The target is a fungal peptidylprolyl isomerase.

Target sequence: MVNLTIEYLRHGDGVFFPKPGDAVKIHYTGKLQSGLVFDSSVERNDAFIMIIGRGRAIRGWEEAILQISLGSKVLLTVPPELAYGSRGFPPHIPPNATLLFEVELLELNGLGYTDPISTVGNGSHA

Starting nanobody, numbered sequentially along the chain: DVQLVESGGGLVNPGGSLRLSCAASGRTISTYTMGWFRQAPGKEREFVVAINPSGGTADAVSLEGRFTISRDNAKNTVYLQINSLRPEDTAVYYCASVRRLRRISSFDEDQYDYWGQGTLVTVSS

A model of the two together, with the target as the first chain:
Amino acid sequence: MVNLTIEYLRHGDGVFFPKPGDAVKIHYTGKLQSGLVFDSSVERNDAFIMIIGRGRAIRGWEEAILQISLGSKVLLTVPPELAYGSRGFPPHIPPNATLLFEVELLELNGLGYTDPISTVGNGSHA
Amino acid sequence: DVQLVESGGGLVNPGGSLRLSCAASGRTISTYTMGWFRQAPGKEREFVVAINPSGGTADAVSLEGRFTISRDNAKNTVYLQINSLRPEDTAVYYCASVRRLRRISSFDEDQYDYWGQGTLVTVSS
């Protein structure tokens, strides 16, 4: 049994969480367990905006992104049941693949996140 | 550059089946990713299924495998087989094409370049 898991690389604000119907702006990189990158907004330098909770992404995203707050950076382990299942999506995704996604929630309904560590380093003159 | 014409819509009873066609012209679609979307009255257009040039397919999980896409490159046509029709499947069904998906973790409509005018499927309630 492999479950959807969320490992925090950086915690967000702990306050603003996406709800179904919200617009989220994310950066992501998806990898196979082999380490092969199959999809990355970071590599394209093109942050992705989507409406969460509308079935427009793999199920693992639809479930996981609702659970992270604005500014979170997470590593998702997505079982095939919440991704492309036994069929896969050849040639990109083989059958029964567990997918690894690094995801950063950059904006929620147009609200951006300012990293407190970055702000402290840049704003010490105030 | 690619022209798409859907056909095969109509009125059907719940539990029935229906096969939609999308005839392409202007370009051969053998190297394109083809998709089906639908828009119910008063709702946003939503993803149904897609097929890439390698024959890989993806479908919206919420549709429980009732929707199957297939491709006949000799006829430059894609098909949507809809089984176990329900009243909530009532919608205008659109065929769409794109040469290469930018993202494969989502199947949002803004990735698709060419669209048909749609065919209406009405399921009795």

All structures and binding outcomes described here were computed, and none was measured experimentally.

## Design 1

The starting nanobody, the first template, received Ala58→Asn/Ile104→Phe/Ser106→Phe. In CDR2, Ala58 grazed target Tyr84 and Phe89. In CDR3, Ile104 lay against target Phe38, Asp39, Phe89, His92 and Ile93, and Ser106 against Phe48 and Ala57. Predicted affinity fell sharply. No reliable pose emerged, possibly because two new rings overfilled the site.

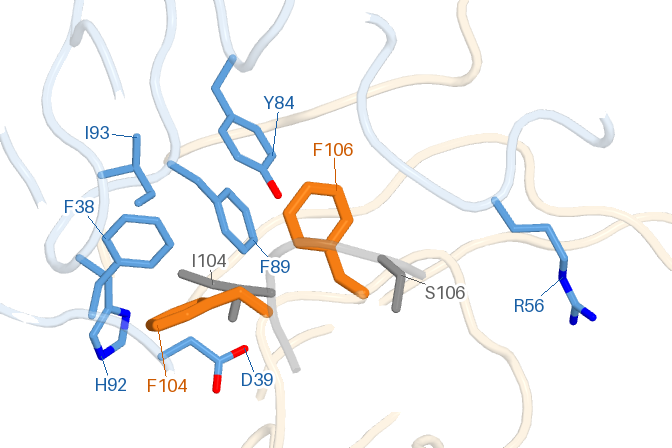
Ile104→Phe/Ser106→Phe near target Phe38, Tyr84 and Phe89, with old side chains gray, new ones orange and target residues blue. These views use one predicted model apiece and draw its polar contacts as dashes; the discussion ignores those that don't recur across predictions.

## Design 2

Arg102→Phe/Arg103→Met replaced two CDR3 arginines. Arg102 formed a salt bridge with target Asp46 and a backbone hydrogen bond to Arg44, while Arg103 rested on target Phe48. The design was predicted to bind far worse. Its placement was uncertain, and losing the salt bridge may have contributed.

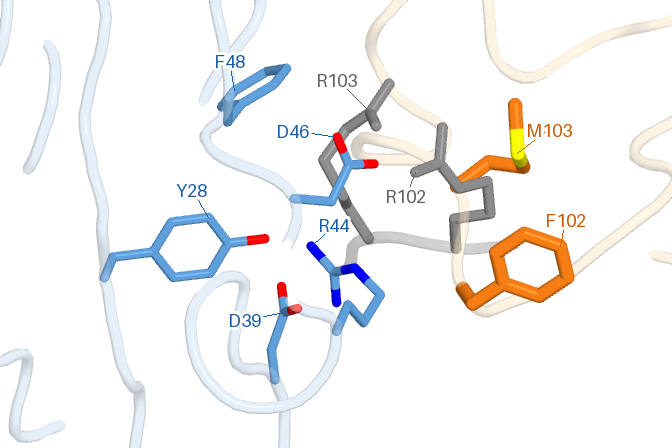
Arg102→Phe/Arg103→Met overlaid on the template pose, near target Arg44, Asp46 and Phe48.

## Design 3

Arg102→Trp changed only the partner of target Asp46. By the model, binding became much less likely, with no dependable pose. The arginine's charge or flexibility apparently outweighed any repulsion from nearby target Arg44.

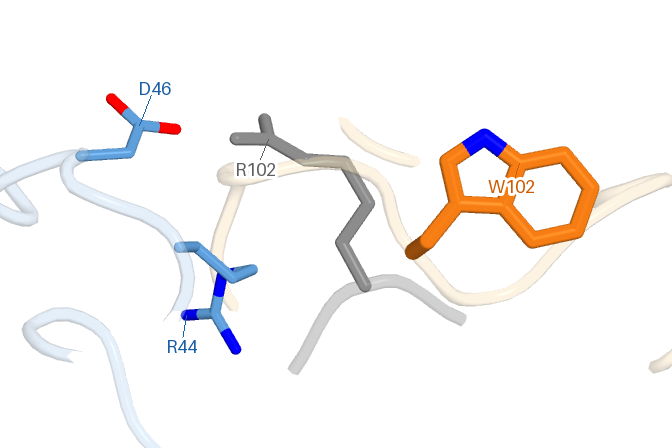
Arg102→Trp overlaid on the template pose, beside target Arg44 and Asp46.

## Design 4

Arg102→Asp/Ser105→Leu reversed the charge facing target Asp46 and replaced a CDR3 serine that hydrogen-bonded to target Asp39 and Ile58 and touched Trp61 and Phe101. The pair came out far behind in the prediction. No pose was trustworthy; opposing two carboxylates was a plausible cause, though not an isolated one.

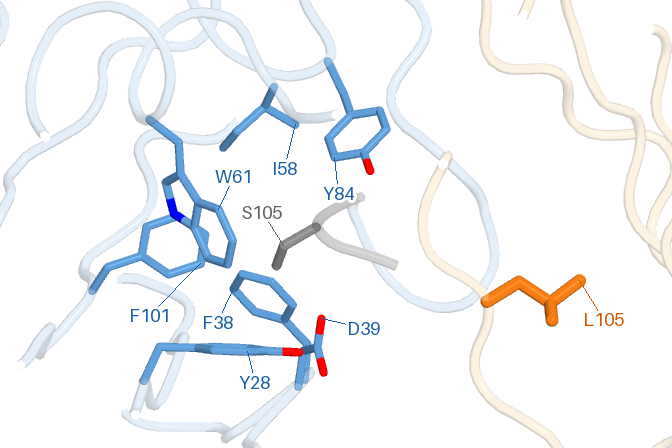
Ser105→Leu overlaid on the template pose, among target Asp39, Trp61 and Phe101.

## Design 5

Phe107→Arg altered a CDR3 residue that leaned on target Tyr84 and shared a backbone hydrogen bond with Arg56. It was predicted to destabilize the complex greatly. The binder found no settled position, perhaps because a charge suited this aromatic contact poorly.

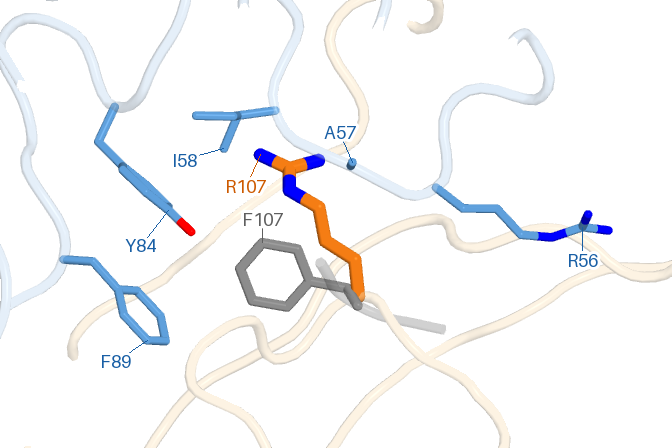
Phe107→Arg overlaid on the template pose, near target Arg56 and Tyr84.

## Design 6

Gly56→Ser/Ser105→Leu combined a change at a CDR2 glycine brushing target Phe89 and Pro90 with replacement of the serine bonded to target Asp39. Predicted affinity fell. Ser56 hydrogen-bonded to the target's Pro90 backbone, and Leu105 reached target Tyr28 and Phe48. However, the side-chain bond to Asp39 vanished, and binder Leu101 and Ile104 left target Phe89, suggesting that the loop had shifted.

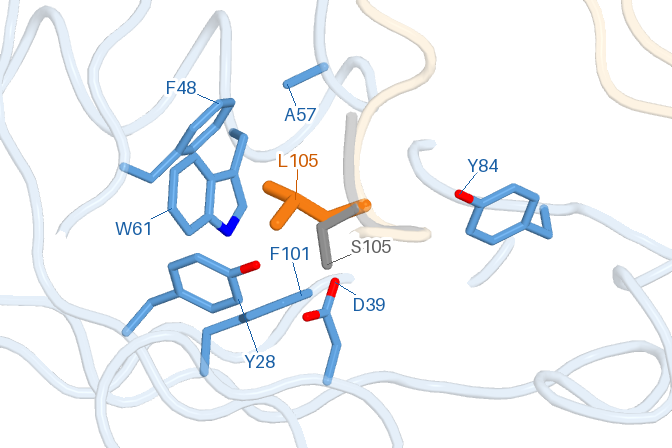
Ser105→Leu among target Tyr28, Asp39, Phe48 and Trp61.

## Design 7

Thr57→Ile changed a CDR2 residue in marginal contact with target Arg87, Gly88 and Phe89. The design was predicted to bind better and became the template. Ile57 packed against target Arg87, probably using the nonpolar stretch of that side chain.

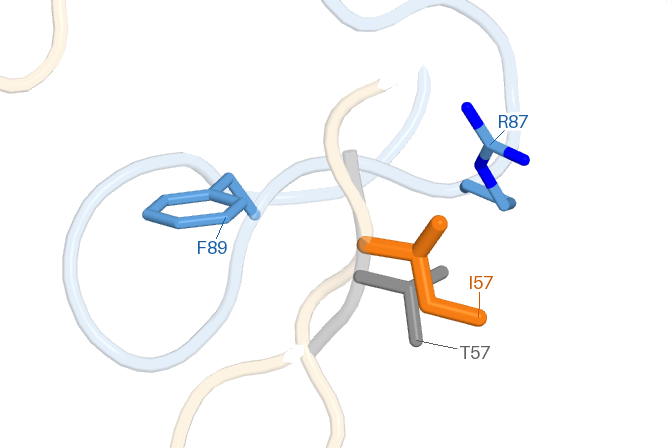
Thr57→Ile beside target Arg87 and Phe89.

## Design 8

Ser105→Pro replaced the serine hydrogen-bonded to target Asp39 and Ile58. Binding was much less likely, by the model, and no convincing pose formed. Proline lacks both a hydroxyl and a backbone NH, and this template apparently did not compensate for their loss.

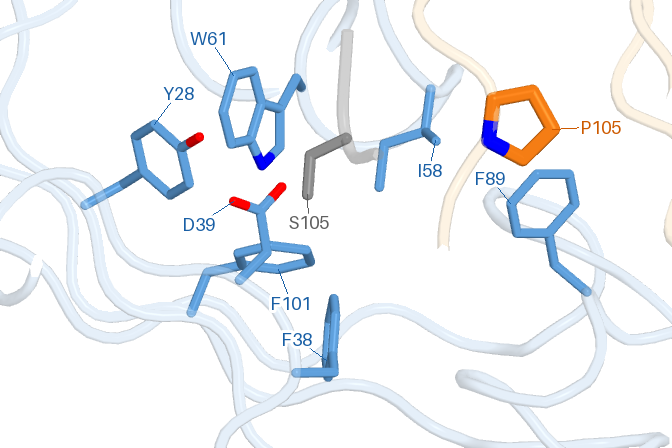
Ser105→Pro overlaid on the template pose, near target Asp39, Ile58 and Trp61.

## Design 9

Ile57→Leu/Ile104→Val altered the residues resting on target Arg87 and on the patch from Phe38 to Ile93, respectively. The design came out behind in the prediction. Leu57 still touched Arg87, and Val104 kept its backbone bonds to target Asp39 and Tyr84. It no longer reached Ile93, so poorer filling may have contributed.

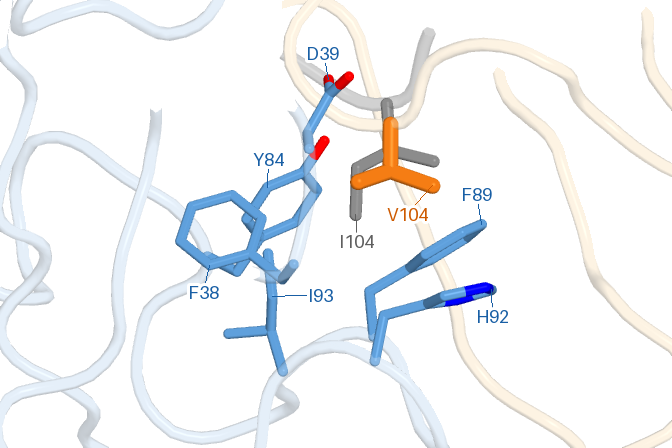
Ile104→Val among target Phe38, Phe89, His92 and Ile93.

## Design 10

Asn52→Ile/Ser54→Trp/Arg103→Tyr spanned two loops. In CDR2, Asn52 touched target Phe89 and hydrogen-bonded to the Pro90 backbone, while Ser54 lay on Pro90. Arg103 contacted target Phe48. Predicted affinity dropped steeply, leaving no credible pose. The lost hydrogen bond or the added bulk could have been responsible.

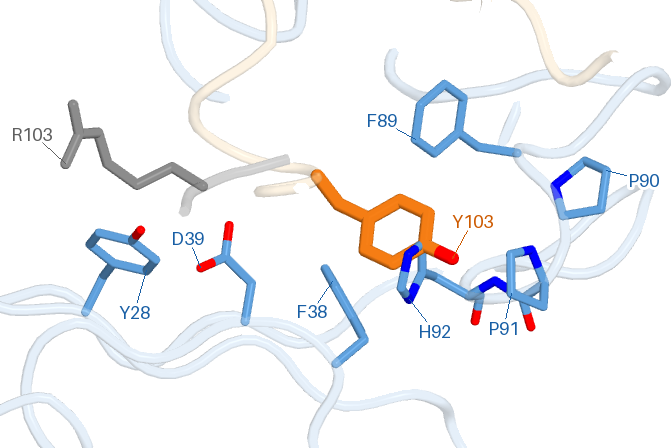
Arg103→Tyr overlaid on the template pose, with target Tyr28, Phe38 and Asp39.

## Design 11

Ala58→Phe/Tyr112→Phe changed an alanine now touching target Phe89 and a CDR3 tyrosine without lasting target contact. The pair was predicted to stabilize the complex and was carried forward. Phe58 contacted target Ile58, Tyr84 and Phe89, while binder Phe107 traded packing on target residues 56–58 for Phe89. Phe112 made no lasting contact, making hydrophobic packing by Phe58 the likelier, though untested, explanation.

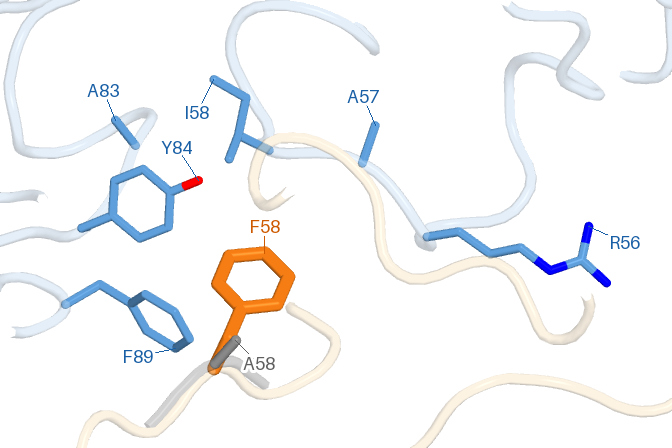
Ala58→Phe near target Ile58, Tyr84 and Phe89.

## Design 12

Ser54→Leu/Gly56→Leu/Ser106→Asn enlarged two residues beside target Pro90 and one against target Phe48 and Ala57. The design was predicted to bind far worse. With no reliable pose to inspect, crowding remained only a possible reason.

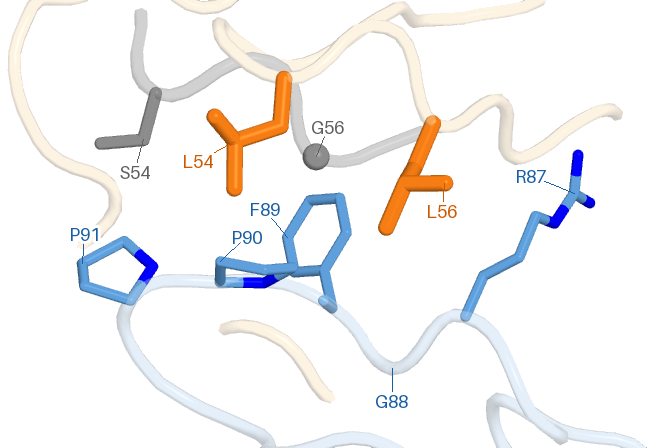
Gly56→Leu/Ser54→Leu near target Phe89, Pro90 and Pro91.

## Design 13

Leu101→Gly/Phe107→Tyr changed two CDR3 residues near target Phe89, the first only grazing it and the second packed against it. The pair came out far behind in the prediction. The binder moved elsewhere, with Tyr107 on target Phe16, Asn109 and Leu111. A looser loop or the added hydroxyl may have disfavored the original pose.

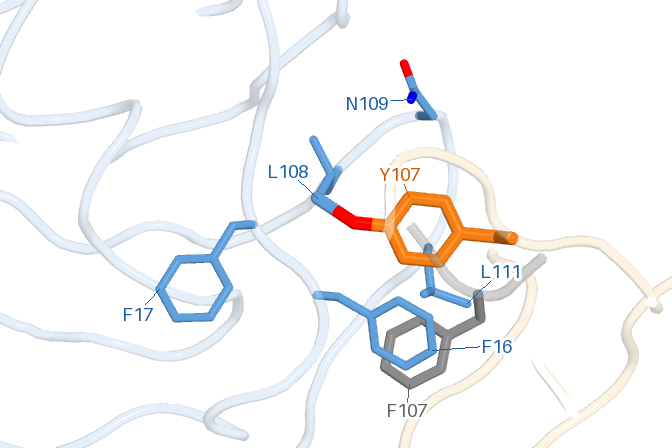
Phe107→Tyr near target Phe16, Asn109 and Leu111, with the old binder overlaid on the new pose.

## Design 14

Ser105→Pro/Ser106→Thr/Glu109→Asp altered three CDR3 residues. Ser105 bonded to target Asp39 and Ile58, Ser106 touched target Phe48 and Ala57, and Glu109 had no persistent partner. Predicted affinity rose, and this became the template.

Pro105 lost the Asp39 bonds but kept the backbone bond to target Ile58 and packed on Tyr28, Ile58, Trp61 and Phe101. Thr106 added target Trp61, and Asp109 formed a salt bridge with target Arg56. Binder Arg103 gained target Tyr28, while Ile104 lost Phe89 and Ile93. Given design 8, proline's fit probably depended on the accompanying changes or the newer template.

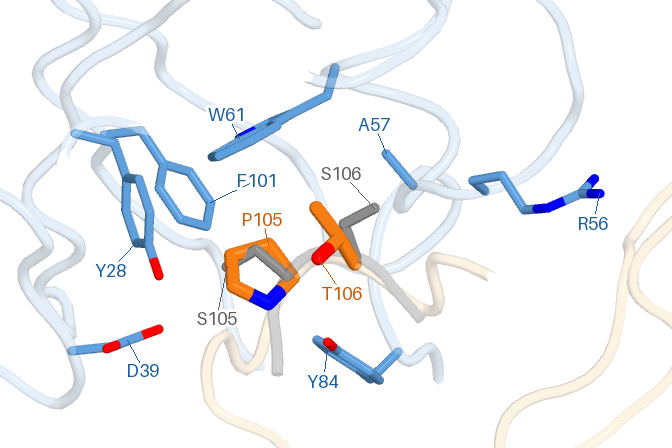
Ser105→Pro/Ser106→Thr near target Tyr28, Ala57, Trp61 and Phe101.

## Design 15

Arg102→Glu/Asp109→Gln replaced the partners of target Asp46 and Arg56. Predicted affinity fell greatly. Glu102 merely packed on target Arg44, and Gln109 scarcely reached Arg56. Binder Asp108 took over the bridge to Arg56, but this apparently could not offset the losses.

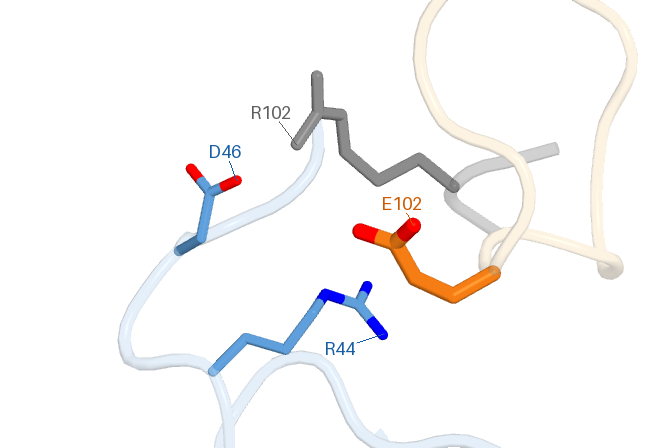
Arg102→Glu beside target Arg44 and Asp46.

## Design 16

Gly55→Arg changed a CDR2 residue that skimmed target Pro90. Predicted binding was essentially unchanged, and the template was retained. Arg55 made no consistent target contact, presumably facing solvent.

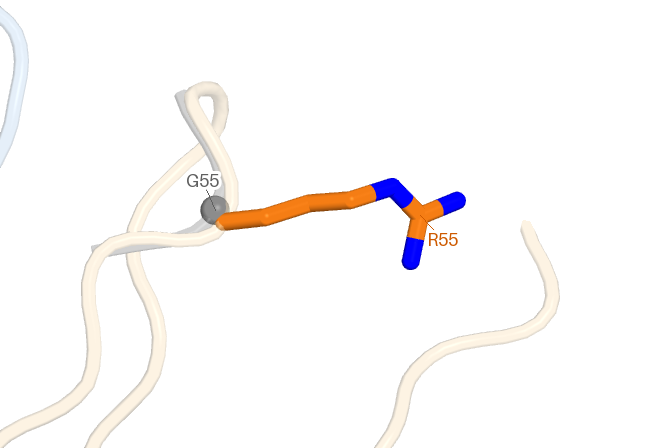
Gly55→Arg, with no target residue close enough to be drawn.

## Final design and interface requirements

Design 14 was best overall, with a confidently modelled interface and far better predicted binding than the start. It carried Thr57→Ile/Ala58→Phe/Ser105→Pro/Ser106→Thr/Glu109→Asp/Tyr112→Phe.

Final sequence: DVQLVESGGGLVNPGGSLRLSCAASGRTISTYTMGWFRQAPGKEREFVVAINPSGGIFDAVSLEGRFTISRDNAKNTVYLQINSLRPEDTAVYYCASVRRLRRIPTFDDDQFDYWGQGTLVTVSS

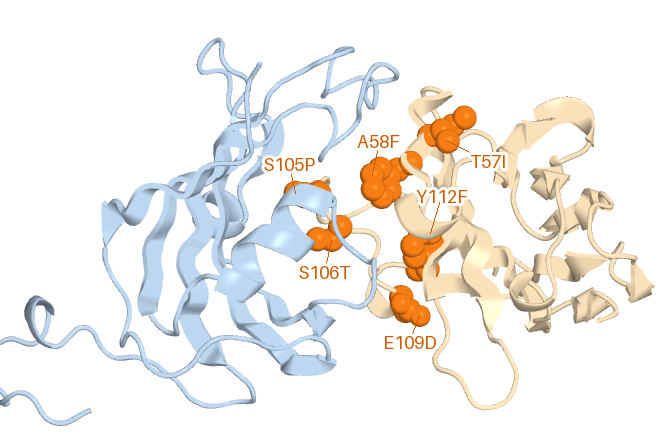
The final complex, with the target pale blue, the binder pale orange and side chains differing from the start as orange spheres.

The predictions favored a CDR3 that fitted the target's aromatic pocket with compact side chains: Ile104 against Phe38 and His92, and Pro105 with Thr106 against Trp61, alongside binder Phe107 on Tyr84 and Phe89. Proline was favored only in combination. At the rim, they favored binder Arg102 opposite target Asp46 and an acidic residue opposite target Arg56. In CDR2, they favored hydrophobic Ile57 against target Arg87 and Phe58 against target Tyr84, with Asn52 and small residues retained beside target Pro90.

The predictions argued against aromatic or acidic residues at binder position 102 and arginine at 107. Bulky residues at 54, 56, 104 and 106, and leucine at 105, were also disfavored, although these were tested only alongside other changes.